User: The target is the ribosomal processing cysteine protease Prp from Bacillota: MTTIIIRKDHEGIYRGFYCMGHAGYAKKRLFGTEPDILCAAISVLVQSTIGSLSQLAGEELKLTQNEETGFIKCDFQDVLQDKSVFLMDSMVFSLQNLSRQYGEQYLQVKIEEV

The starting antibody Fv is: VH: QVQLQESGPGLVKPSETLSLTCTVSGFSISRYKLHWVRQAPGKGLEWLGVIDTDGDTDYNTPFTSRLTISVDTSKNQFSLKLSSVTAADTAVYYCARSVRGALDHWGQGTLVTVSS VL: EIVLTQSPDFQSVTPKEKVTITCRASQSVENKLHWYQQKPDQSPKLLIKHTSELVSGIPSRFSGSGSGTDFTLTINSLEAEDAATYYCQQGYGDLWTFGQGTKLEIK

The two are predicted to dock like this:
Amino acid sequence: MTTIIIRKDHEGIYRGFYCMGHAGYAKKRLFGTEPDILCAAISVLVQSTIGSLSQLAGEELKLTQNEETGFIKCDFQDVLQDKSVFLMDSMVFSLQNLSRQYGEQYLQVKIEEV
Amino acid sequence: QVQLQESGPGLVKPSETLSLTCTVSGFSISRYKLHWVRQAPGKGLEWLGVIDTDGDTDYNTPFTSRLTISVDTSKNQFSLKLSSVTAADTAVYYCARSVRGALDHWGQGTLVTVSS
Amino acid sequence: EIVLTQSPDFQSVTPKEKVTITCRASQSVENKLHWYQQKPDQSPKLLIKHTSELVSGIPSRFSGSGSGTDFTLTINSLEAEDAATYYCQQGYGDLWTFGQGTKLEIK
Repeated sequence: MTTIIIRKDHEGIYRGFYCMGHAGYAKKRLFGTEPDILCAAISVLVQSTIGSLSQLAGEELKLTQNEETGFIKCDFQDVLQDKSVFLMDSMVFSLQNLSRQYGEQYLQVKIEEV
Repeated sequence: QVQLQESGPGLVKPSETLSLTCTVSGFSISRYKLHWVRQAPGKGLEWLGVIDTDGDTDYNTPFTSRLTISVDTSKNQFSLKLSSVTAADTAVYYCARSVRGALDHWGQGTLVTVSS
Repeated sequence: EIVLTQSPDFQSVTPKEKVTITCRASQSVENKLHWYQQKPDQSPKLLIKHTSELVSGIPSRFSGSGSGTDFTLTINSLEAEDAATYYCQQGYGDLWTFGQGTKLEIK
């Protein structure tokens, strides 16, 4: 299961997010396991959003990663610009749709107040 | 509505510690990087250092052994301490906030004179 | 340390003329170059951020251009109220720096 925690302050301002775990959606076959398409989709959404925030929107990000656990944390160093809020809204919207499509046992998206 | 205001003693003796407080209103200091900048009389602007939203600090090289920037979120204040001052530390001291590398709001400045 | 060198140090100008101030960085700062105006006995005021973005409330006669290491602040029709000292500042590295300043006076 992958858990995505969206961090907001009490006024609803995005402060960051982090991702934990693996989706574990790979189908079993008689002679092997298929690639985990949900894990790949989550990874593309998260990494594309991080890249767009930093390279296209010019946001200052602090990234923390643990490759052994698949953990990634992204902390925002400023109050996000409107275009960056839109990128975050787009990522959250897409992740929530994946969660509904594939099931909450594989992907959960939660809001945490900080 | 966004305001920053420096306060502290205007006169400090040599070898003592210069201590200033910046009180802010119209924003939460927990959301912004916060800076100190100074300007000696008739001279240019000198960046002293920053405290980020995580409480991590970066200080300009000449000040790394003497400068401390700290924050008090409960009072919406941040502070500067500069130890072992000399006459060369006489300046107007500004607090400021930044967004994406630009100092968008400044305090009015306070003159600190280092003299016996 | 990223050194910012402004040119000229001082300029005496006639109202309504075009004024150009340059800032050269010792290494690339990408677009993280900002301009400030400081009038006597006042705090600096942000004019231009990220090379060319005019700050809300700043008159449109101010503009910025450049990239990497070479940057320009332009005042297209100088007014008497523009007499001030102008500073560039880089926010690219962990350690920020200001240019030495350019003082504009009115003839």

Where do they meet?

Advisor: The antibody covers target strands bearing Arg15, Lys62 and Asp75, and acid-rich loops bearing Asp9, Glu11, Glu59, Glu60 and Asp78. HC and LC denote the antibody's heavy and light chains, each numbered sequentially; residues without a chain label are the target's. All structures and outcomes are computed rather than measured, with binding changes reflecting how a prediction model scores each variant's interface.

User: What happens with threonine in place of HC Val99?

Advisor: The valine only grazes Asp78. With threonine, predicted affinity rises sharply, and this variant becomes the baseline. Threonine rests against Asp78, while HC Arg31 gains backbone hydrogen bonds to Arg15 and Asp78, plus packing against Arg15. A polar side chain probably suits this acidic spot better.

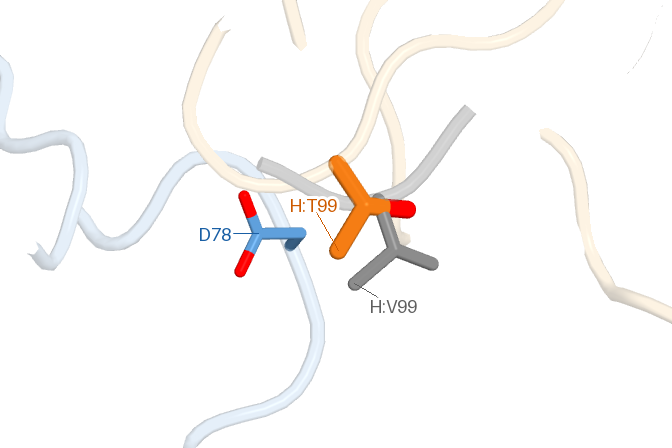
Threonine (orange) in place of HC Val99 (gray), with target Asp78 (blue). Here and below, any dashes link polar atoms that lie close in one sampled model; the text counts only contacts that most of the models share.

User: And tyrosine in place of HC Gly101?

Advisor: The glycine hardly reaches Glu60. This variant ranks far higher and is the new baseline. Tyrosine lies against Glu60, bonds to it through its own backbone, and hydrogen-bonds to the Glu59 backbone. It likely fills space that glycine leaves empty.

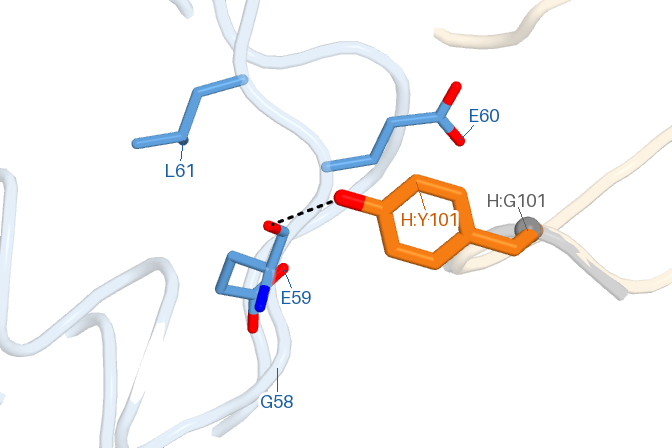
Tyrosine in place of HC Gly101, with target Gly58 through Leu61.

User: What about alanine in place of HC Tyr101?

Advisor: The tyrosine engages Glu59 and Glu60. Predicted binding is reduced, so tyrosine stays. Alanine keeps only the backbone hydrogen bond to Glu60, suggesting that the larger side chain itself contributes.

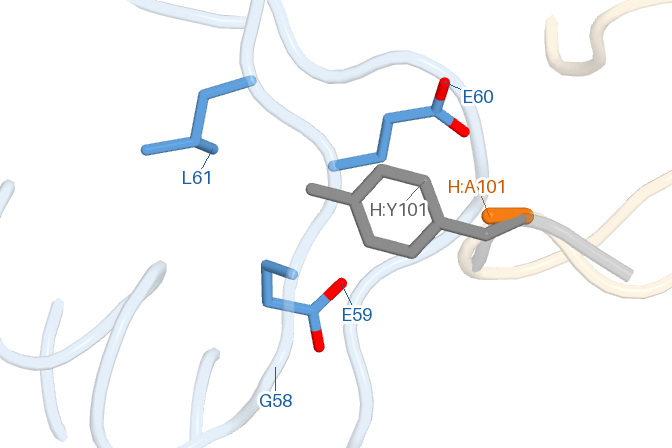
Alanine in place of HC Tyr101, with target Gly58 through Leu61.

User: How does valine in place of HC Arg100 fare?

Advisor: The arginine forms salt bridges with Glu59 and Asp78, hydrogen-bonds to Asp78 and the Val79 backbone, and lies against Gly58, Glu59 and Gln81. Predicted affinity falls steeply, and arginine is kept. Valine cannot be placed reliably, so its contacts are unknown; presumably it is too short and nonpolar to span both loops.

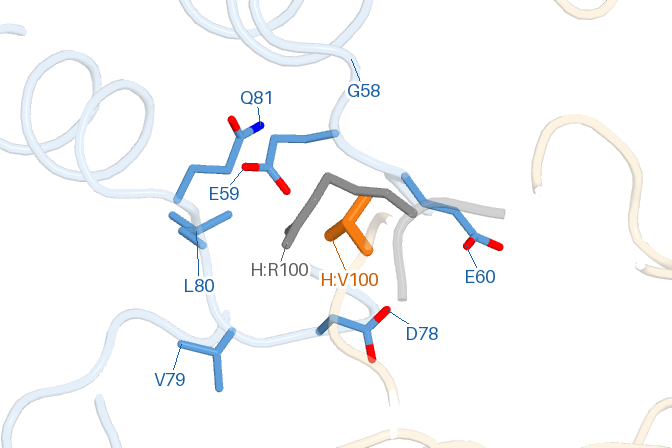
Valine in place of HC Arg100, with target Gly58 through Glu60 and Asp78 through Gln81.

User: And tyrosine in place of HC Arg31?

Advisor: This arginine pairs with Asp9 and Glu11, touches Ile13, Arg15 and Val79, and makes backbone bonds to Arg15 and Asp78. Predicted binding is essentially unchanged, and the baseline stands. Tyrosine hydrogen-bonds to Asp9 and preserves the backbone bonds and most packing, so the salt bridges appear replaceable.

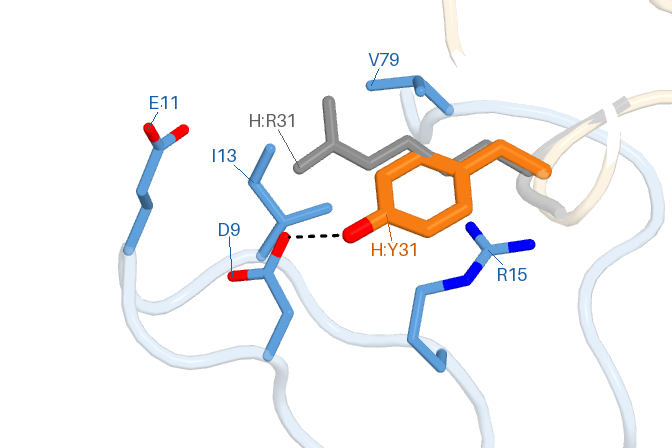
Tyrosine in place of HC Arg31, with target Asp9, Glu11, Ile13, Arg15 and Val79.

User: What does arginine in place of HC Thr99 do?

Advisor: The threonine sits against Asp78. The variant ranks about level and is not adopted. Arginine keeps that contact and bonds to the Val79 backbone, perhaps offsetting losses elsewhere: the HC Arg100 salt bridge to Glu59, and hydrogen bonds from HC Arg31 to Asp78 and HC Thr53 to Gln77.

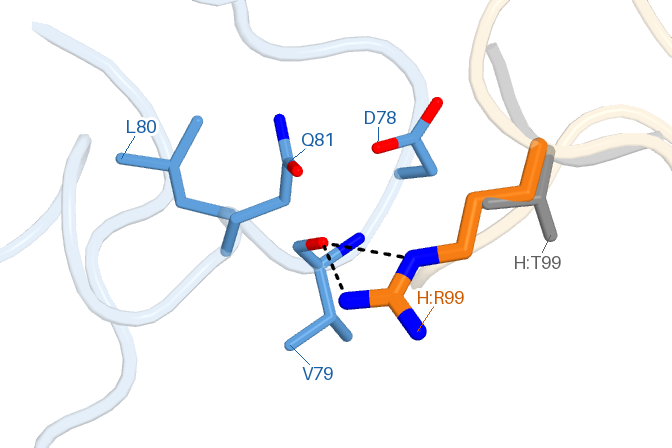
Arginine in place of HC Thr99, with target Asp78 through Gln81.

User: And arginine in place of HC Tyr32?

Advisor: The tyrosine leans on Asp78 and Val79. Arginine is inferior by the score, so tyrosine remains. The new side chain touches only Val79, and although HC Arg100 gains packing against Asp78, HC Arg31 and HC Lys33 lose their backbone bonds to the target. The ring may hold their loop in position.

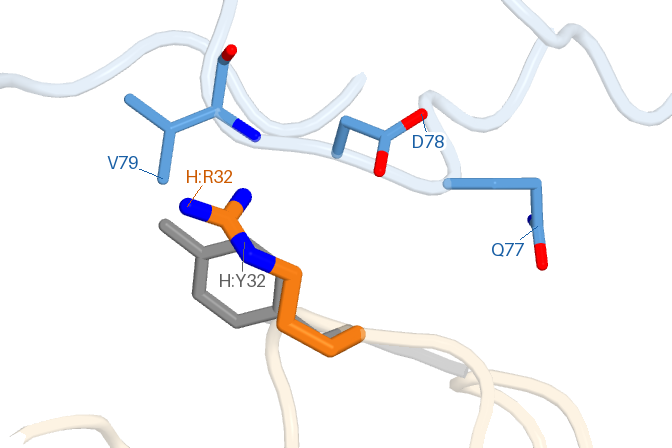
Arginine in place of HC Tyr32, with target Gln77, Asp78 and Val79.

User: What about threonine in place of HC Asp54?

Advisor: The aspartate pairs with Lys62 and lies near the similarly charged Asp75. Predicted binding is improved, making this the baseline. Threonine hydrogen-bonds to Lys62 and nestles against it and Asp75, while HC Thr53 gains hydrogen bonds to Phe76 and Gln77. Relief of charge repulsion plausibly outweighs the lost salt bridge.

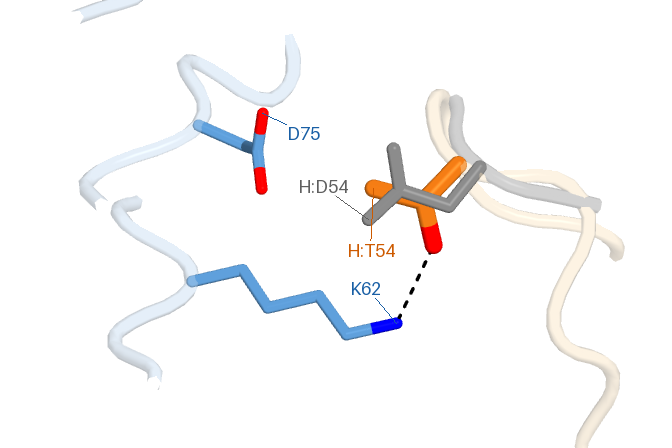
Threonine in place of HC Asp54, with target Lys62 and Asp75.

User: How about valine in place of HC Lys33?

Advisor: The lysine lies along Glu60 and Gln77, with a salt bridge to the former and a backbone bond to the latter. This variant ranks lower and is dropped. Valine retains only the Gln77 packing. A new hydrogen bond from HC Asp52 to Gln77 apparently cannot make up the difference.

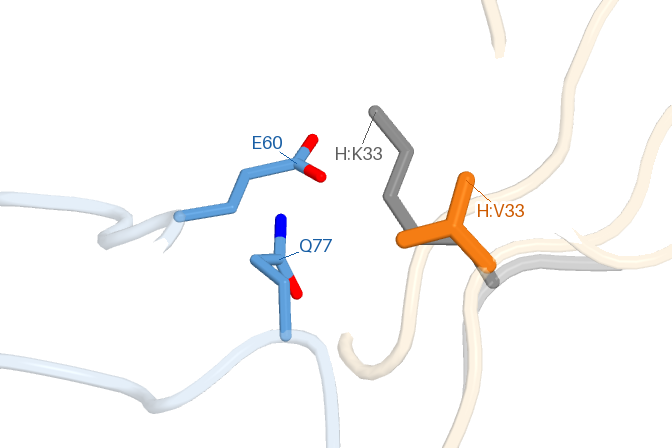
Valine in place of HC Lys33, with target Glu60 and Gln77.

User: And lysine in place of HC Thr99?

Advisor: The threonine contacts Asp78. Predicted affinity holds steady, so threonine stays. Lysine also meets Asp78, and HC Ser30 gains a backbone bond to Arg15, but HC Arg100 loses its salt bridges and its Val79 bond. The contacts do not explain why those losses cost so little.

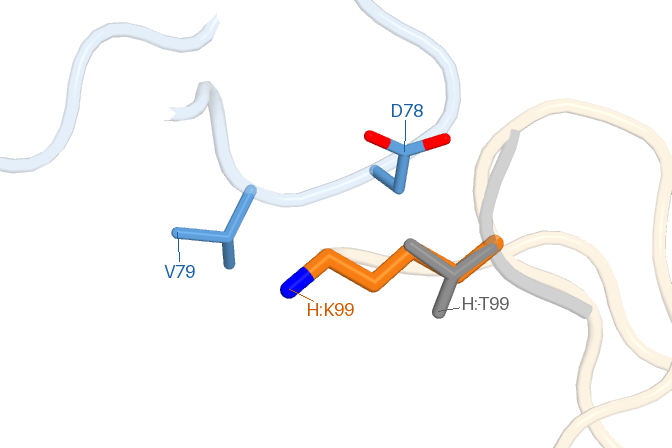
Lysine in place of HC Thr99, with target Asp78 and Val79.

User: What happens with serine in place of HC Asp56?

Advisor: The aspartate forms a salt bridge with Lys62. The two designs are comparable by the score, and aspartate is retained. Serine hydrogen-bonds to Lys62, which seems an adequate replacement.

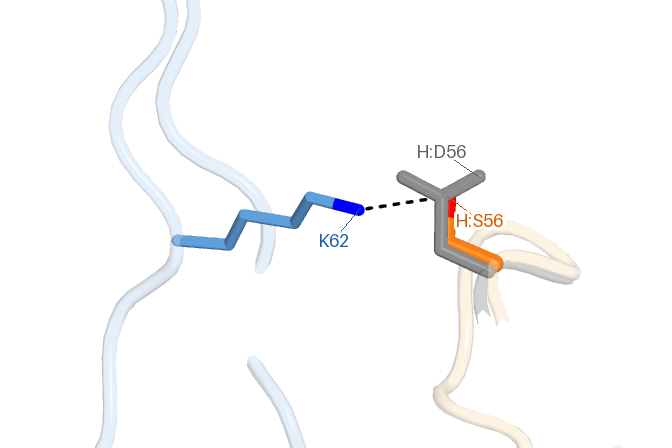
Serine in place of HC Asp56, with target Lys62.

User: And arginine in place of HC Tyr101?

Advisor: In this baseline, tyrosine rests on Glu60 and makes a backbone bond to it. Predicted binding is about the same, leaving tyrosine in place. Arginine keeps only the packing. Since alanine keeps only the bond and ranks lower, packing looks like the more useful contact.

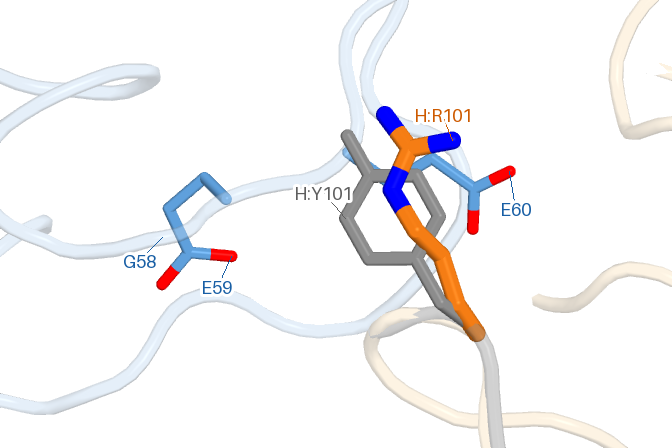
Arginine in place of HC Tyr101, with target Gly58, Glu59 and Glu60.

User: What about tyrosine in place of HC Arg100?

Advisor: The arginine bridges Glu59 and Asp78 and also contacts Gly58, Val79 and Gln81. This variant ranks far lower and is set aside. Tyrosine keeps the hydrogen bonds and similar packing but forms no salt bridges. HC Arg31 and HC Lys33 lose backbone bonds to Asp78 and Gln77 respectively, and HC Tyr32 loses contact with Asp78. Because the variant with HC Lys99 loses the same salt bridges without penalty, this wider disturbance probably matters too.

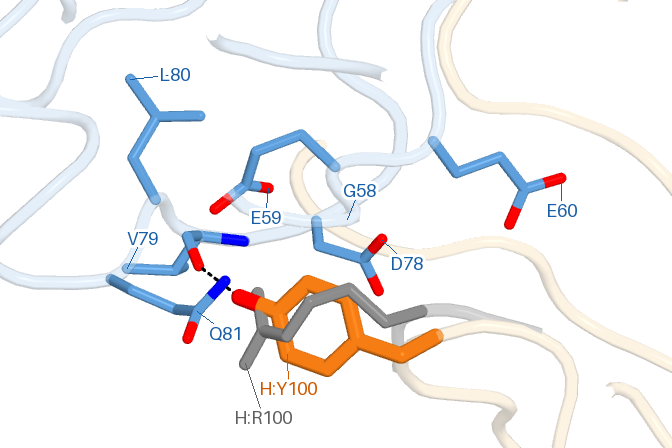
Tyrosine in place of HC Arg100, with target Gly58 through Glu60 and Asp78 through Gln81.

User: How does arginine in place of HC Lys33 fare?

Advisor: The lysine pairs with Glu60 and bonds to the Gln77 backbone. Predicted affinity barely moves, and lysine stays. Arginine reproduces every contact, as might be expected of another long, positive side chain.

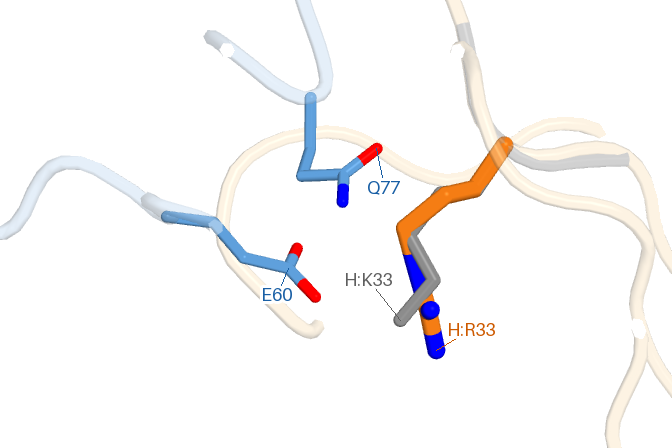
Arginine in place of HC Lys33, with target Glu60 and Gln77.

User: And tyrosine in place of HC Arg31, now alongside HC Thr54?

Advisor: The arginine still pairs with Asp9 and Glu11 and contacts Arg15, Asp78 and Val79. The substitution again leaves predicted binding about unchanged and is not kept. Tyrosine hydrogen-bonds to Asp9, touches Arg15 and Val79, and preserves the backbone bonds, which seems sufficient.

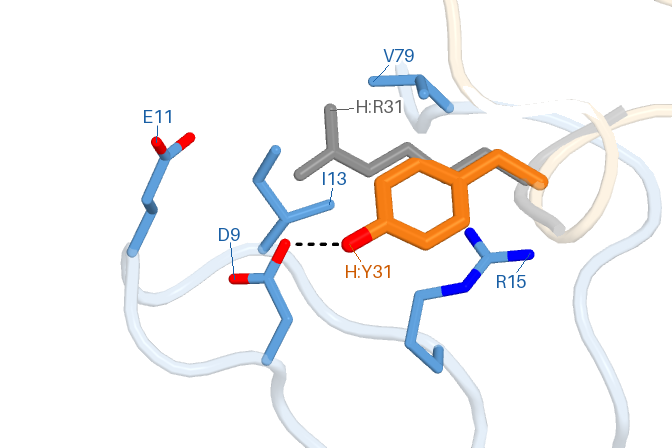
Tyrosine in place of HC Arg31, with target Asp9, Glu11, Ile13, Arg15 and Val79.

User: What about tyrosine in place of HC Lys33?

Advisor: The lysine holds Glu60 by a salt bridge and Gln77 through the backbone. Tyrosine is far inferior by the score, so the baseline stands. The modelled complex is too uncertain to supply contacts, but a bulky neutral ring may fit poorly and cannot balance the charge of Glu60.

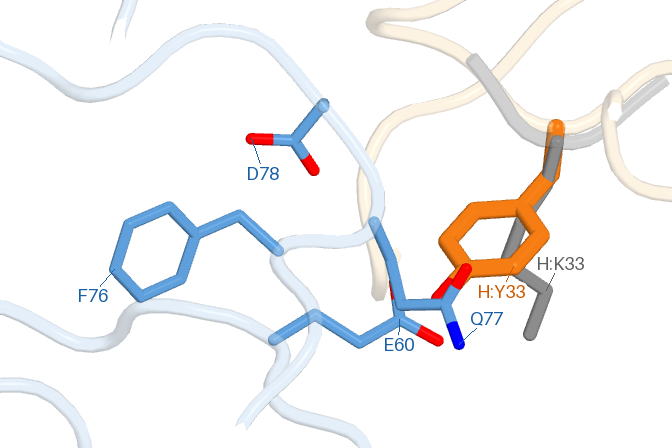
Tyrosine in place of HC Lys33, overlaid on the baseline's pose, with target Glu60, Phe76, Gln77 and Asp78.

User: Which design ranks highest overall?

Advisor: It has threonine in place of HC Val99, tyrosine in place of HC Gly101 and threonine in place of HC Asp54. It ranks far above the start, and its confidently predicted interface is made by HC loops, with LC unchanged.

Its sequence is: VH: QVQLQESGPGLVKPSETLSLTCTVSGFSISRYKLHWVRQAPGKGLEWLGVIDTTGDTDYNTPFTSRLTISVDTSKNQFSLKLSSVTAADTAVYYCARSTRYALDHWGQGTLVTVSS VL: EIVLTQSPDFQSVTPKEKVTITCRASQSVENKLHWYQQKPDQSPKLLIKHTSELVSGIPSRFSGSGSGTDFTLTINSLEAEDAATYYCQQGYGDLWTFGQGTKLEIK

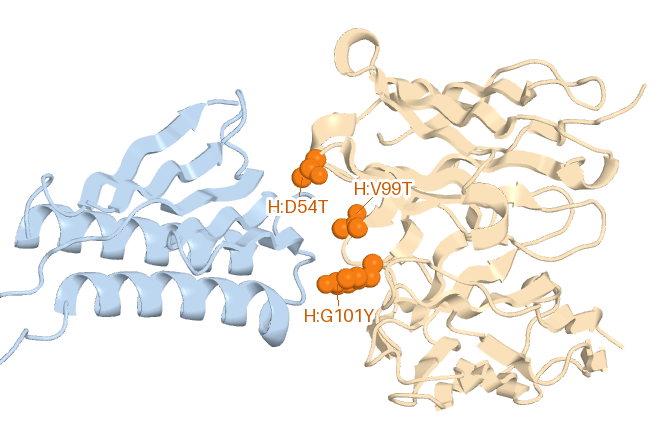
The final complex, with the target pale blue, the antibody pale orange and the substituted side chains as orange spheres.

User: What does this target want from a binder?

Advisor: The predictions favor long, positive side chains at key acidic spots: arginine at HC 100, between Glu59 and Asp78, and lysine or arginine at HC 33, facing Glu60. Around these they favor tyrosine at HC 32, a polar residue against Asp78 at HC 99, a side chain large enough to rest on Glu60 at HC 101, and neutral threonine near Asp75 at HC 54. Some salt bridges look optional, since HC 31 tolerates tyrosine and HC 56 serine.

They disfavor valine or tyrosine at HC 33 and HC 100, arginine at HC 32, valine at HC 99, glycine or alanine at HC 101, and aspartate at HC 54.